An aspartate on a loop of the target, a PIN domain-containing protein from Streptomyces, put a negative charge into a site otherwise rich in arginines and aromatic rings. The binder was an 88-residue minibinder.

Target sequence: MWRPFVGTTDRPDSVYLDTNCFVDWAQGTHCHREAESMLRAGRAGHVRLFTSTLTLAEARGTSASEHRLRIRTLLQEPYITLVDVTRRVGLLANDLTADRPKIKGADAVHLACACFAGAEVFMTRNFRDFSPGDTYKGVLLRTPFEFGGEGIFPESDIG

Starting binder sequence: MKELVKKARKDNGRADIPLPNGGKLRLSILFMPADPYADDDDDDAKSLYVANVFIRDKDGKLKDTVQFQESSSLDELVEALEKIVKKQ

The two are predicted to dock like this:
Amino acid sequence: MWRPFVGTTDRPDSVYLDTNCFVDWAQGTHCHREAESMLRAGRAGHVRLFTSTLTLAEARGTSASEHRLRIRTLLQEPYITLVDVTRRVGLLANDLTADRPKIKGADAVHLACACFAGAEVFMTRNFRDFSPGDTYKGVLLRTPFEFGGEGIFPESDIG
Amino acid sequence: MKELVKKARKDNGRADIPLPNGGKLRLSILFMPADPYADDDDDDAKSLYVANVFIRDKDGKLKDTVQFQESSSLDELVEALEKIVKKQ
Repeated sequence: MWRPFVGTTDRPDSVYLDTNCFVDWAQGTHCHREAESMLRAGRAGHVRLFTSTLTLAEARGTSASEHRLRIRTLLQEPYITLVDVTRRVGLLANDLTADRPKIKGADAVHLACACFAGAEVFMTRNFRDFSPGDTYKGVLLRTPFEFGGEGIFPESDIG
Repeated sequence: MKELVKKARKDNGRADIPLPNGGKLRLSILFMPADPYADDDDDDAKSLYVANVFIRDKDGKLKDTVQFQESSSLDELVEALEKIVKKQ
């Protein structure tokens, strides 16, 4: 007999990827494995992937124009939804900073976009300003992880 | 439906709704307060509930996502969600 999986195993319905996720993927650095895993899961239809139009502006963190082109091409894929930074999103980001003063500027806009999209998870490696495991308006802040596991210890990571 | 939407507003903004076809609908609700400085005819002169709907089929594959933005009563959101459920 198979037990209900309430609260025991979780594959998020959606993940917001911040700019570093795409830069790392393109450069093959830092969290590139986790970013590629999440992108593959999104392409396969297992998770809804979000980022924002702010990512288009920020994804210049490499001197190599080929990486910038790869990111821009990727962000045109139908399985990745870009949240527009609207006036309401800007106001939400302002409120977020009032609540969490260390989360400001571009970080606040990214998280506000994730909130607006209803993302279950906000995936970032920026933990100077974000607190891992914290939640804001239903969005769970997480360090980079591979899809299909129980967060940081998926069975498929043994290779 | 009304009880599930109320739960989504309280319980970290999410609720799960089983679908007749064996799939699942996950509802996320965000409250966005009115901008007190907006002109009366601006979109953000009124408070807004943003509902995000994630639909999985019986195999757990993500089938669709839908967003509703409602400045009006809970009843209108419930009616919209019930239409989606009937189509499944």

All structures and binding outcomes here came from computational prediction, not measurement. Each step was built on the best design so far and compared with it, and only improvements were carried forward.

## Step 1: Position 52

With N52Y, predicted binding dropped. Asn52, on the binder's third strand, had hydrogen-bonded to the backbone of target Phe116 and rested against Ala117 and Gly118. Tyrosine lay against target Phe50 and Ala117 but lost that bond, suggesting that a small polar group suited this exposed backbone better than a ring.

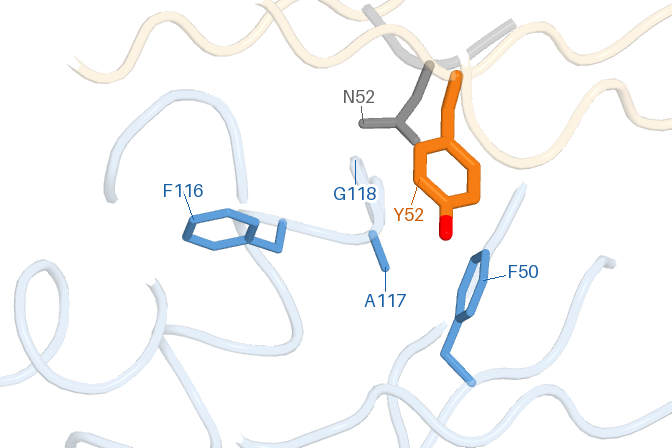
N52Y near target Phe50, Phe116, Ala117 and Gly118, with the old side chain gray, the new one orange and target residues blue. Each close-up shows one of several predicted models, with close polar atoms joined by dashes; some don't hold up in repeat predictions, and the text doesn't count them.

## Step 2: Positions 32, 44 and 46

M32D+D44Y+K46I was classed as strongly affinity-reducing in the prediction. Binder Met32 had nestled against target Arg88, Leu92 and Phe116, while in a binder loop Asp44 paired with Arg87 and the Lys46 backbone bonded to Arg88. The variant could not be placed reliably. A charge on Met32's largely hydrophobic patch was a plausible cause, though untested alone.

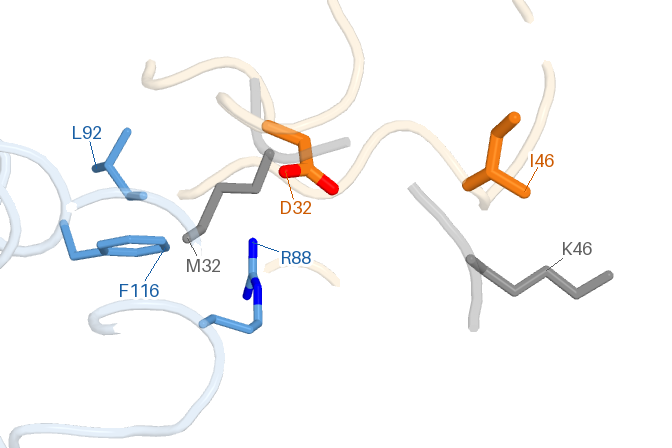
M32D and K46I with target Arg88, Leu92 and Phe116.

## Step 3: Position 12

The N12D variant's predicted affinity was higher, and it became the best design so far. In this binder loop, asparagine had grazed target Gly138, and aspartate only brushed Lys137 and Gly138. Attraction to the lysine may have helped, but such faint contacts did not explain the gain.

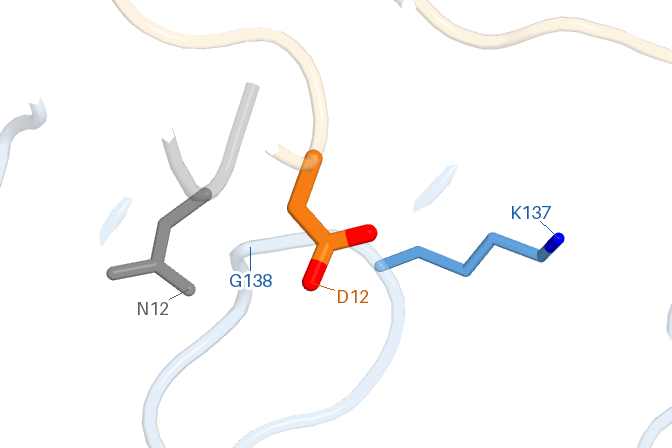
N12D beside target Lys137 and Gly138.

## Step 4: Positions 30, 35 and 48

When L30E+D35Y+L48Q was applied, modelled binding weakened sharply. On the binder's second strand, position 30 gave up contact with target Phe116 and gained a salt bridge to Lys137. Tyr35 lay against target Arg87 and Leu91 without aspartate's salt bridge to Arg87, and Gln48 stayed against Arg88. Replacing leucines with polar residues beside a hydrophobic patch may have cost more than the new charge pair returned.

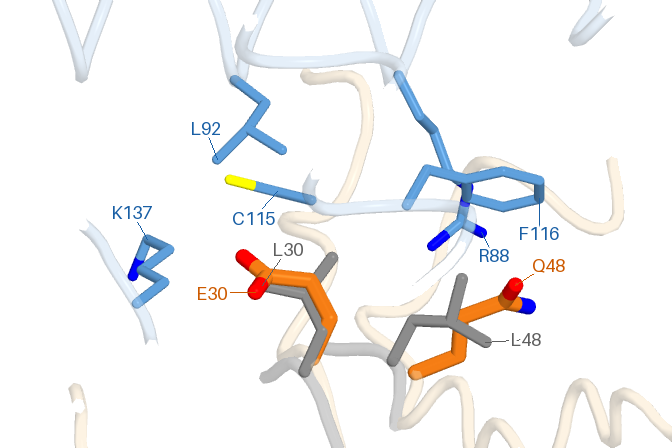
L30E and L48Q among target Arg88, Leu92, Cys115, Phe116 and Lys137.

## Step 5: Position 11

Benchmarked against the best design so far, D11N came out about level in predicted binding and was not kept. The binder's loop aspartate had no lasting partner, and asparagine merely skimmed target Pro4 and Phe5, so there was little to lose or gain.

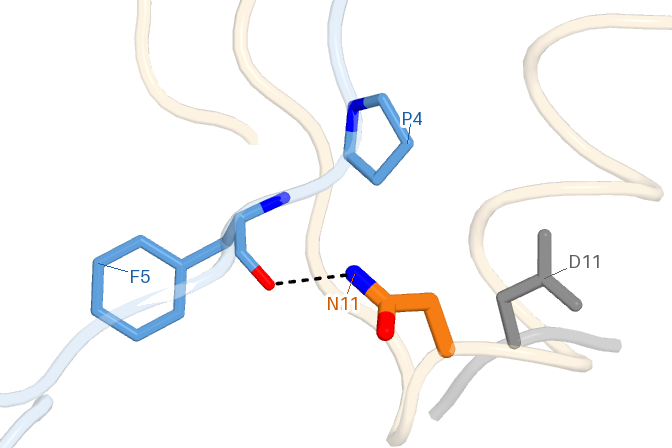
D11N near target Pro4 and Phe5.

## Step 6: Positions 14, 26 and 56

In the R14V+R26T+R56H variant, the predicted interaction was greatly weakened. Binder Arg14 had hydrogen-bonded to the backbone of target Gly118, Ala119 and Gly138. Arg26 had formed salt bridges with target Asp13 and Glu120, and Arg56 had paired with Asp13 while bonding to the Pro12 and His46 backbone. No dependable binding arrangement emerged, probably because the shorter, largely uncharged replacements could not sustain this network.

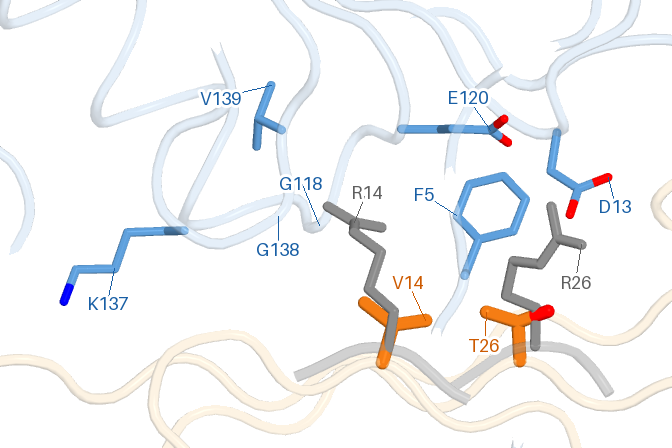
R14V and R26T, laid onto the earlier design's pose, with target Phe5, Asp13, Gly118, Glu120 and Gly138.

## Step 7: Position 24

With K24R, predicted binding rose, and the replacement was carried forward. Lys24, on the binder's second strand, had made no sustained contact, whereas arginine formed a salt bridge with target Asp13. Both are positive, so the benefit likely came from arginine's longer reach and broader hydrogen-bonding tip.

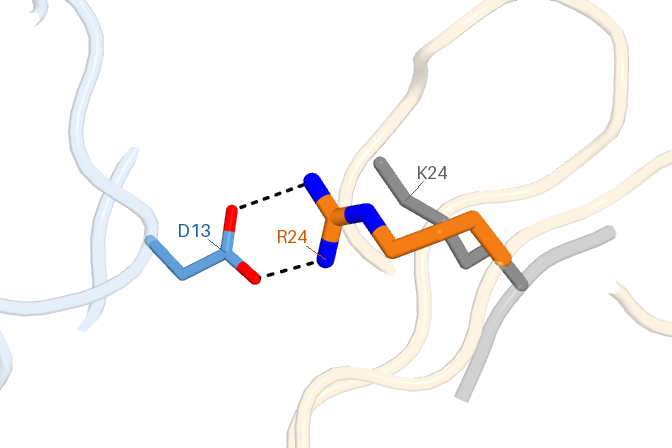
K24R beside target Asp13.

## Step 8: Position 56

R56Q was predicted to be affinity-reducing. On the binder's third strand, glutamine only grazed target Asp13, losing arginine's salt bridge and its bonds to the Pro12 and His46 backbone. Binder Arg24 also let go of Asp13. The position appeared to need a long, charged hydrogen-bond donor.

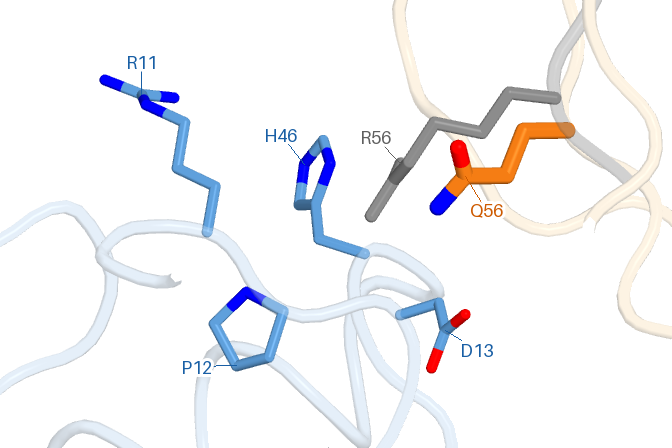
R56Q with target Arg11, Pro12, Asp13 and His46.

## Step 9: Positions 24, 54 and 66

The R24W+F54L+V66L variant's modelled affinity was lower. Trp24 lost the salt bridge to target Asp13, and Leu66 lost valine's contact with Arg48. Phe54, on the binder's third strand, had spanned target Asp13, Ser14, Arg48, Phe50 and Gly118, while leucine reached only Asp13. A broad ring seemed to fill that space better, although any of these losses could have mattered.

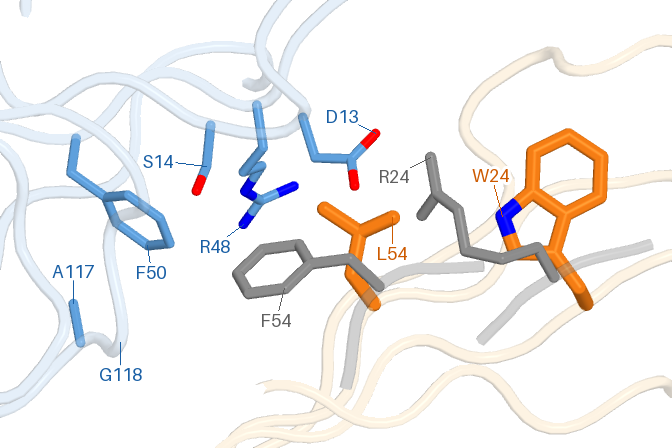
F54L and R24W with target Asp13, Ser14, Arg48, Phe50 and Gly118.

## Step 10: Positions 8, 24 and 26

Applying A8L+R24K+R26K weakened predicted binding. Position 8, in the binder's first helix, made no steady contact either way, and Lys26 kept the salt bridges to target Asp13 and Glu120. The clearest loss was at position 24, where the return to lysine undid the pairing with Asp13 gained in step 7.

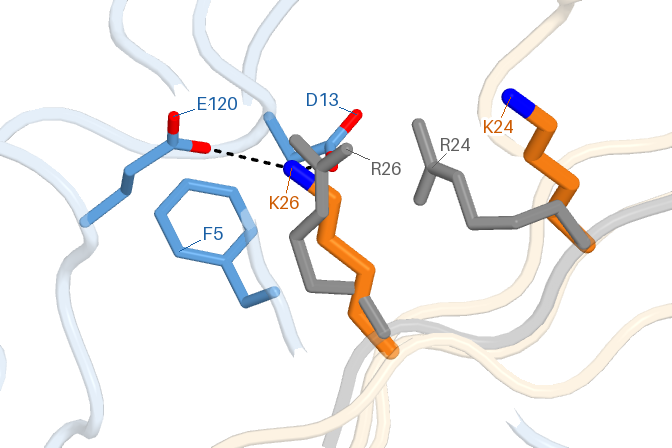
R26K and R24K near target Phe5, Asp13 and Glu120.

## Step 11: Position 26

On its own, R26K fell below the best design so far in predicted binding. This time the lysine, on the binder's second strand, held target Asp13 but lost Glu120 and Phe5, and binder Arg24 lost its salt bridge. Since lysine had reached both acids in step 10, arginine perhaps just held them more dependably.

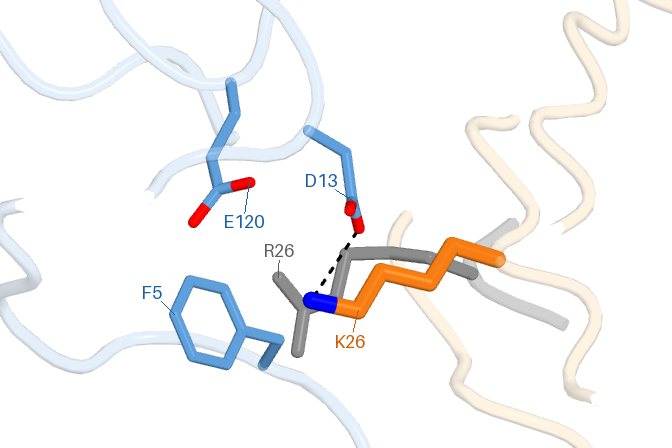
R26K with target Phe5, Asp13 and Glu120.

## Step 12: Positions 7, 44 and 61

In the K7Y+D44L+K61L variant, the modelled interaction was strengthened, and all three replacements were kept. Tyr7, in the binder's first helix, added target Pro4 to an existing contact with Trp2. In the binder's loops, Leu44 traded salt bridges with target Arg87 and Arg88 for packing against those residues and Leu91, and Leu61 met His46 where lysine had found no partner. Arginine has a hydrocarbon stem, so a leucine can suit it, and added nonpolar contact plausibly drove the joint gain.

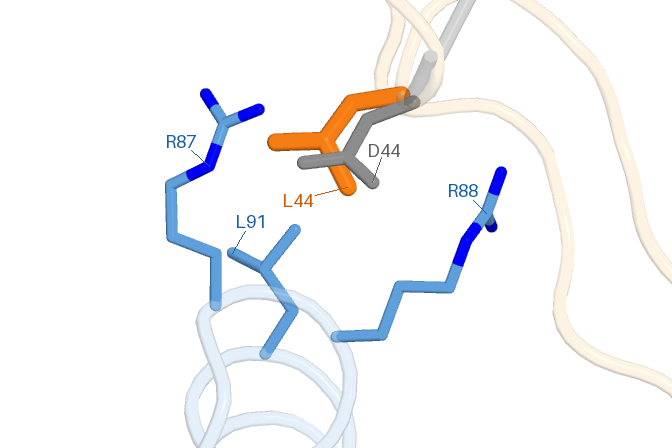
D44L against target Arg87, Arg88 and Leu91.

## Step 13: Positions 11, 16 and 77

With D11N+D16S+L77A, computed binding dropped. Binder Asp11 had by now gained a salt bridge to target Lys137 and a backbone bond to Gly138, both absent with asparagine. On the binder's first strand, Ser16 lost aspartate's backbone pairing with target Arg3. Position 77, in the second helix, had no steady contact before or after. The neutral result of step 5 did not clear D11N, because its surroundings had changed.

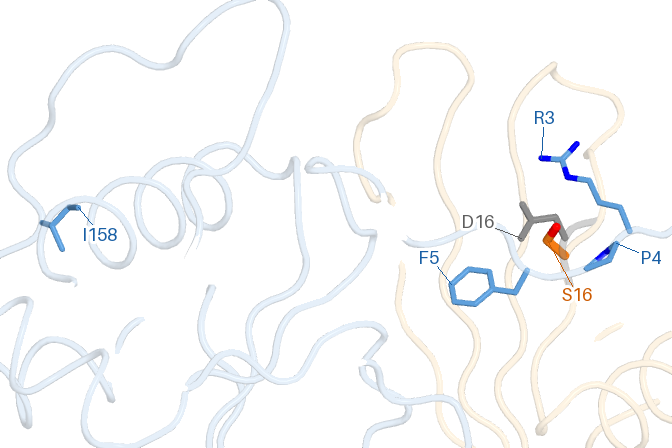
D16S near target Arg3, Pro4 and Phe5.

## Step 14: Positions 50, 54 and 62

V50M+F54L+L62K was predicted to be strongly affinity-reducing. Binder Met50 kept valine's contact with target Phe116, but Leu54 again reached only Asp13. Leu62, in a binder loop, had lain against target Asp13, Val47 and Arg48 and paired backbones with Gly45; lysine kept none of this. Losing hydrophobic coverage at both 54 and 62 probably accounted for much of the fall.

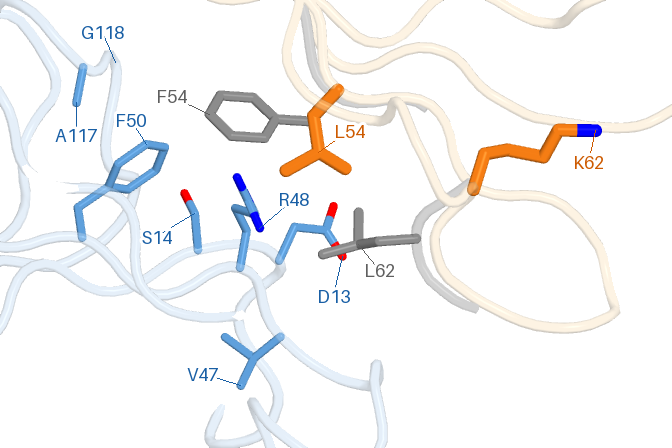
F54L and L62K with target Asp13, Ser14, Val47, Arg48 and Phe50.

## Step 15: Position 7

The Y7K variant's predicted affinity was about the same, so tyrosine stayed. Lysine lost the binder helix's contacts from this position to target Trp2 and Pro4, at little apparent cost. This suggested that the gain in step 12 came from D44L, K61L or both.

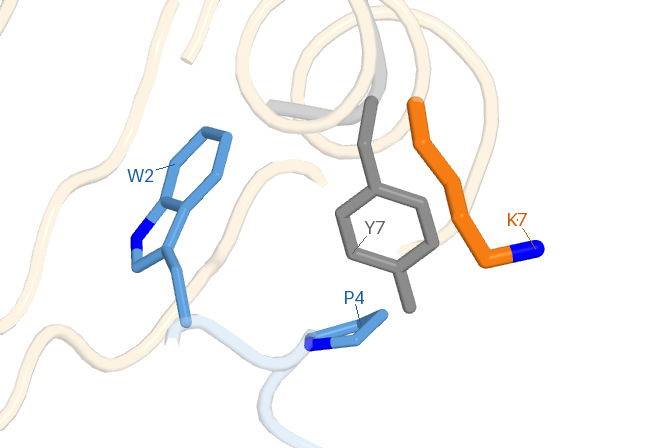
Y7K beside target Trp2 and Pro4.

## Step 16: Positions 14, 24 and 42

When R14Y+R24H+D42F was applied, predicted binding weakened greatly. Binder Tyr14 stayed with target Phe5 but lost arginine's bonds to the Gly118, Ala119 and Gly138 backbone. His24 made a hydrogen bond to target Asp13 in place of a salt bridge, and Phe42 gave up aspartate's pairing with Arg87. The rings apparently could not stand in for these charged groups, though their separate effects were unresolved.

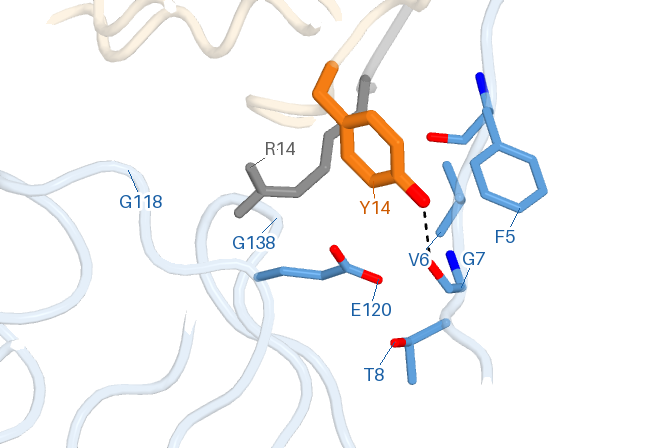
R14Y with target Phe5, Gly118, Glu120 and Gly138.

## What the predictions favored

The best design overall came from step 12 and carried K7Y+N12D+K24R+D44L+K61L. It was predicted to bind far better than the start, with a confidently modelled interface.

Final binder sequence: MKELVKYARKDDGRADIPLPNGGRLRLSILFMPADPYADDDDDLAKSLYVANVFIRDKDGLLKDTVQFQESSSLDELVEALEKIVKKQ

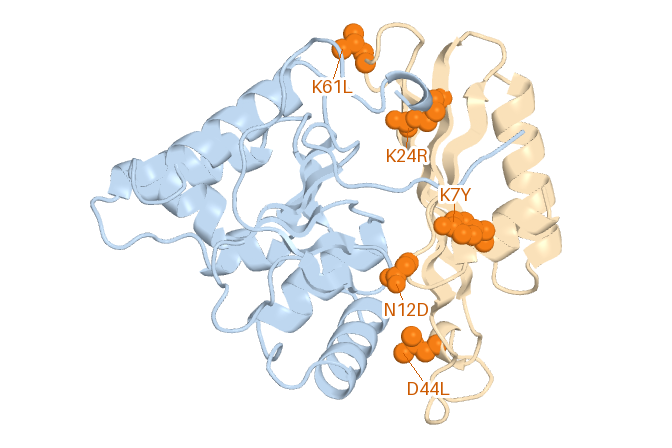
The final complex, with the target pale blue, the binder pale orange and side chains that differ from the start as orange spheres.

The predictions favored arginines at binder positions 24, 26 and 56 around target Asp13, each supported by a single replacement. They also favored a small polar Asn52 against the target's backbone and, for less clear reasons, aspartate at position 12.

Evidence from combined replacements pointed to binder Arg14 for the target backbone near Gly118, an aromatic ring at 54, and leucine at 62. It also supported hydrophobic side chains at 30, 32, 44 and 48 along the target helices bearing Arg88, Leu92 and Phe116, and leucine at 61 beside His46. Position 7 accepted lysine or tyrosine.

The changes to avoid, as modelled, were swapping out those arginines (even for lysine at 24 or 26), putting a bulky ring at 52, shrinking Phe54, and placing charges where Leu30, Met32 or Leu62 covered the target.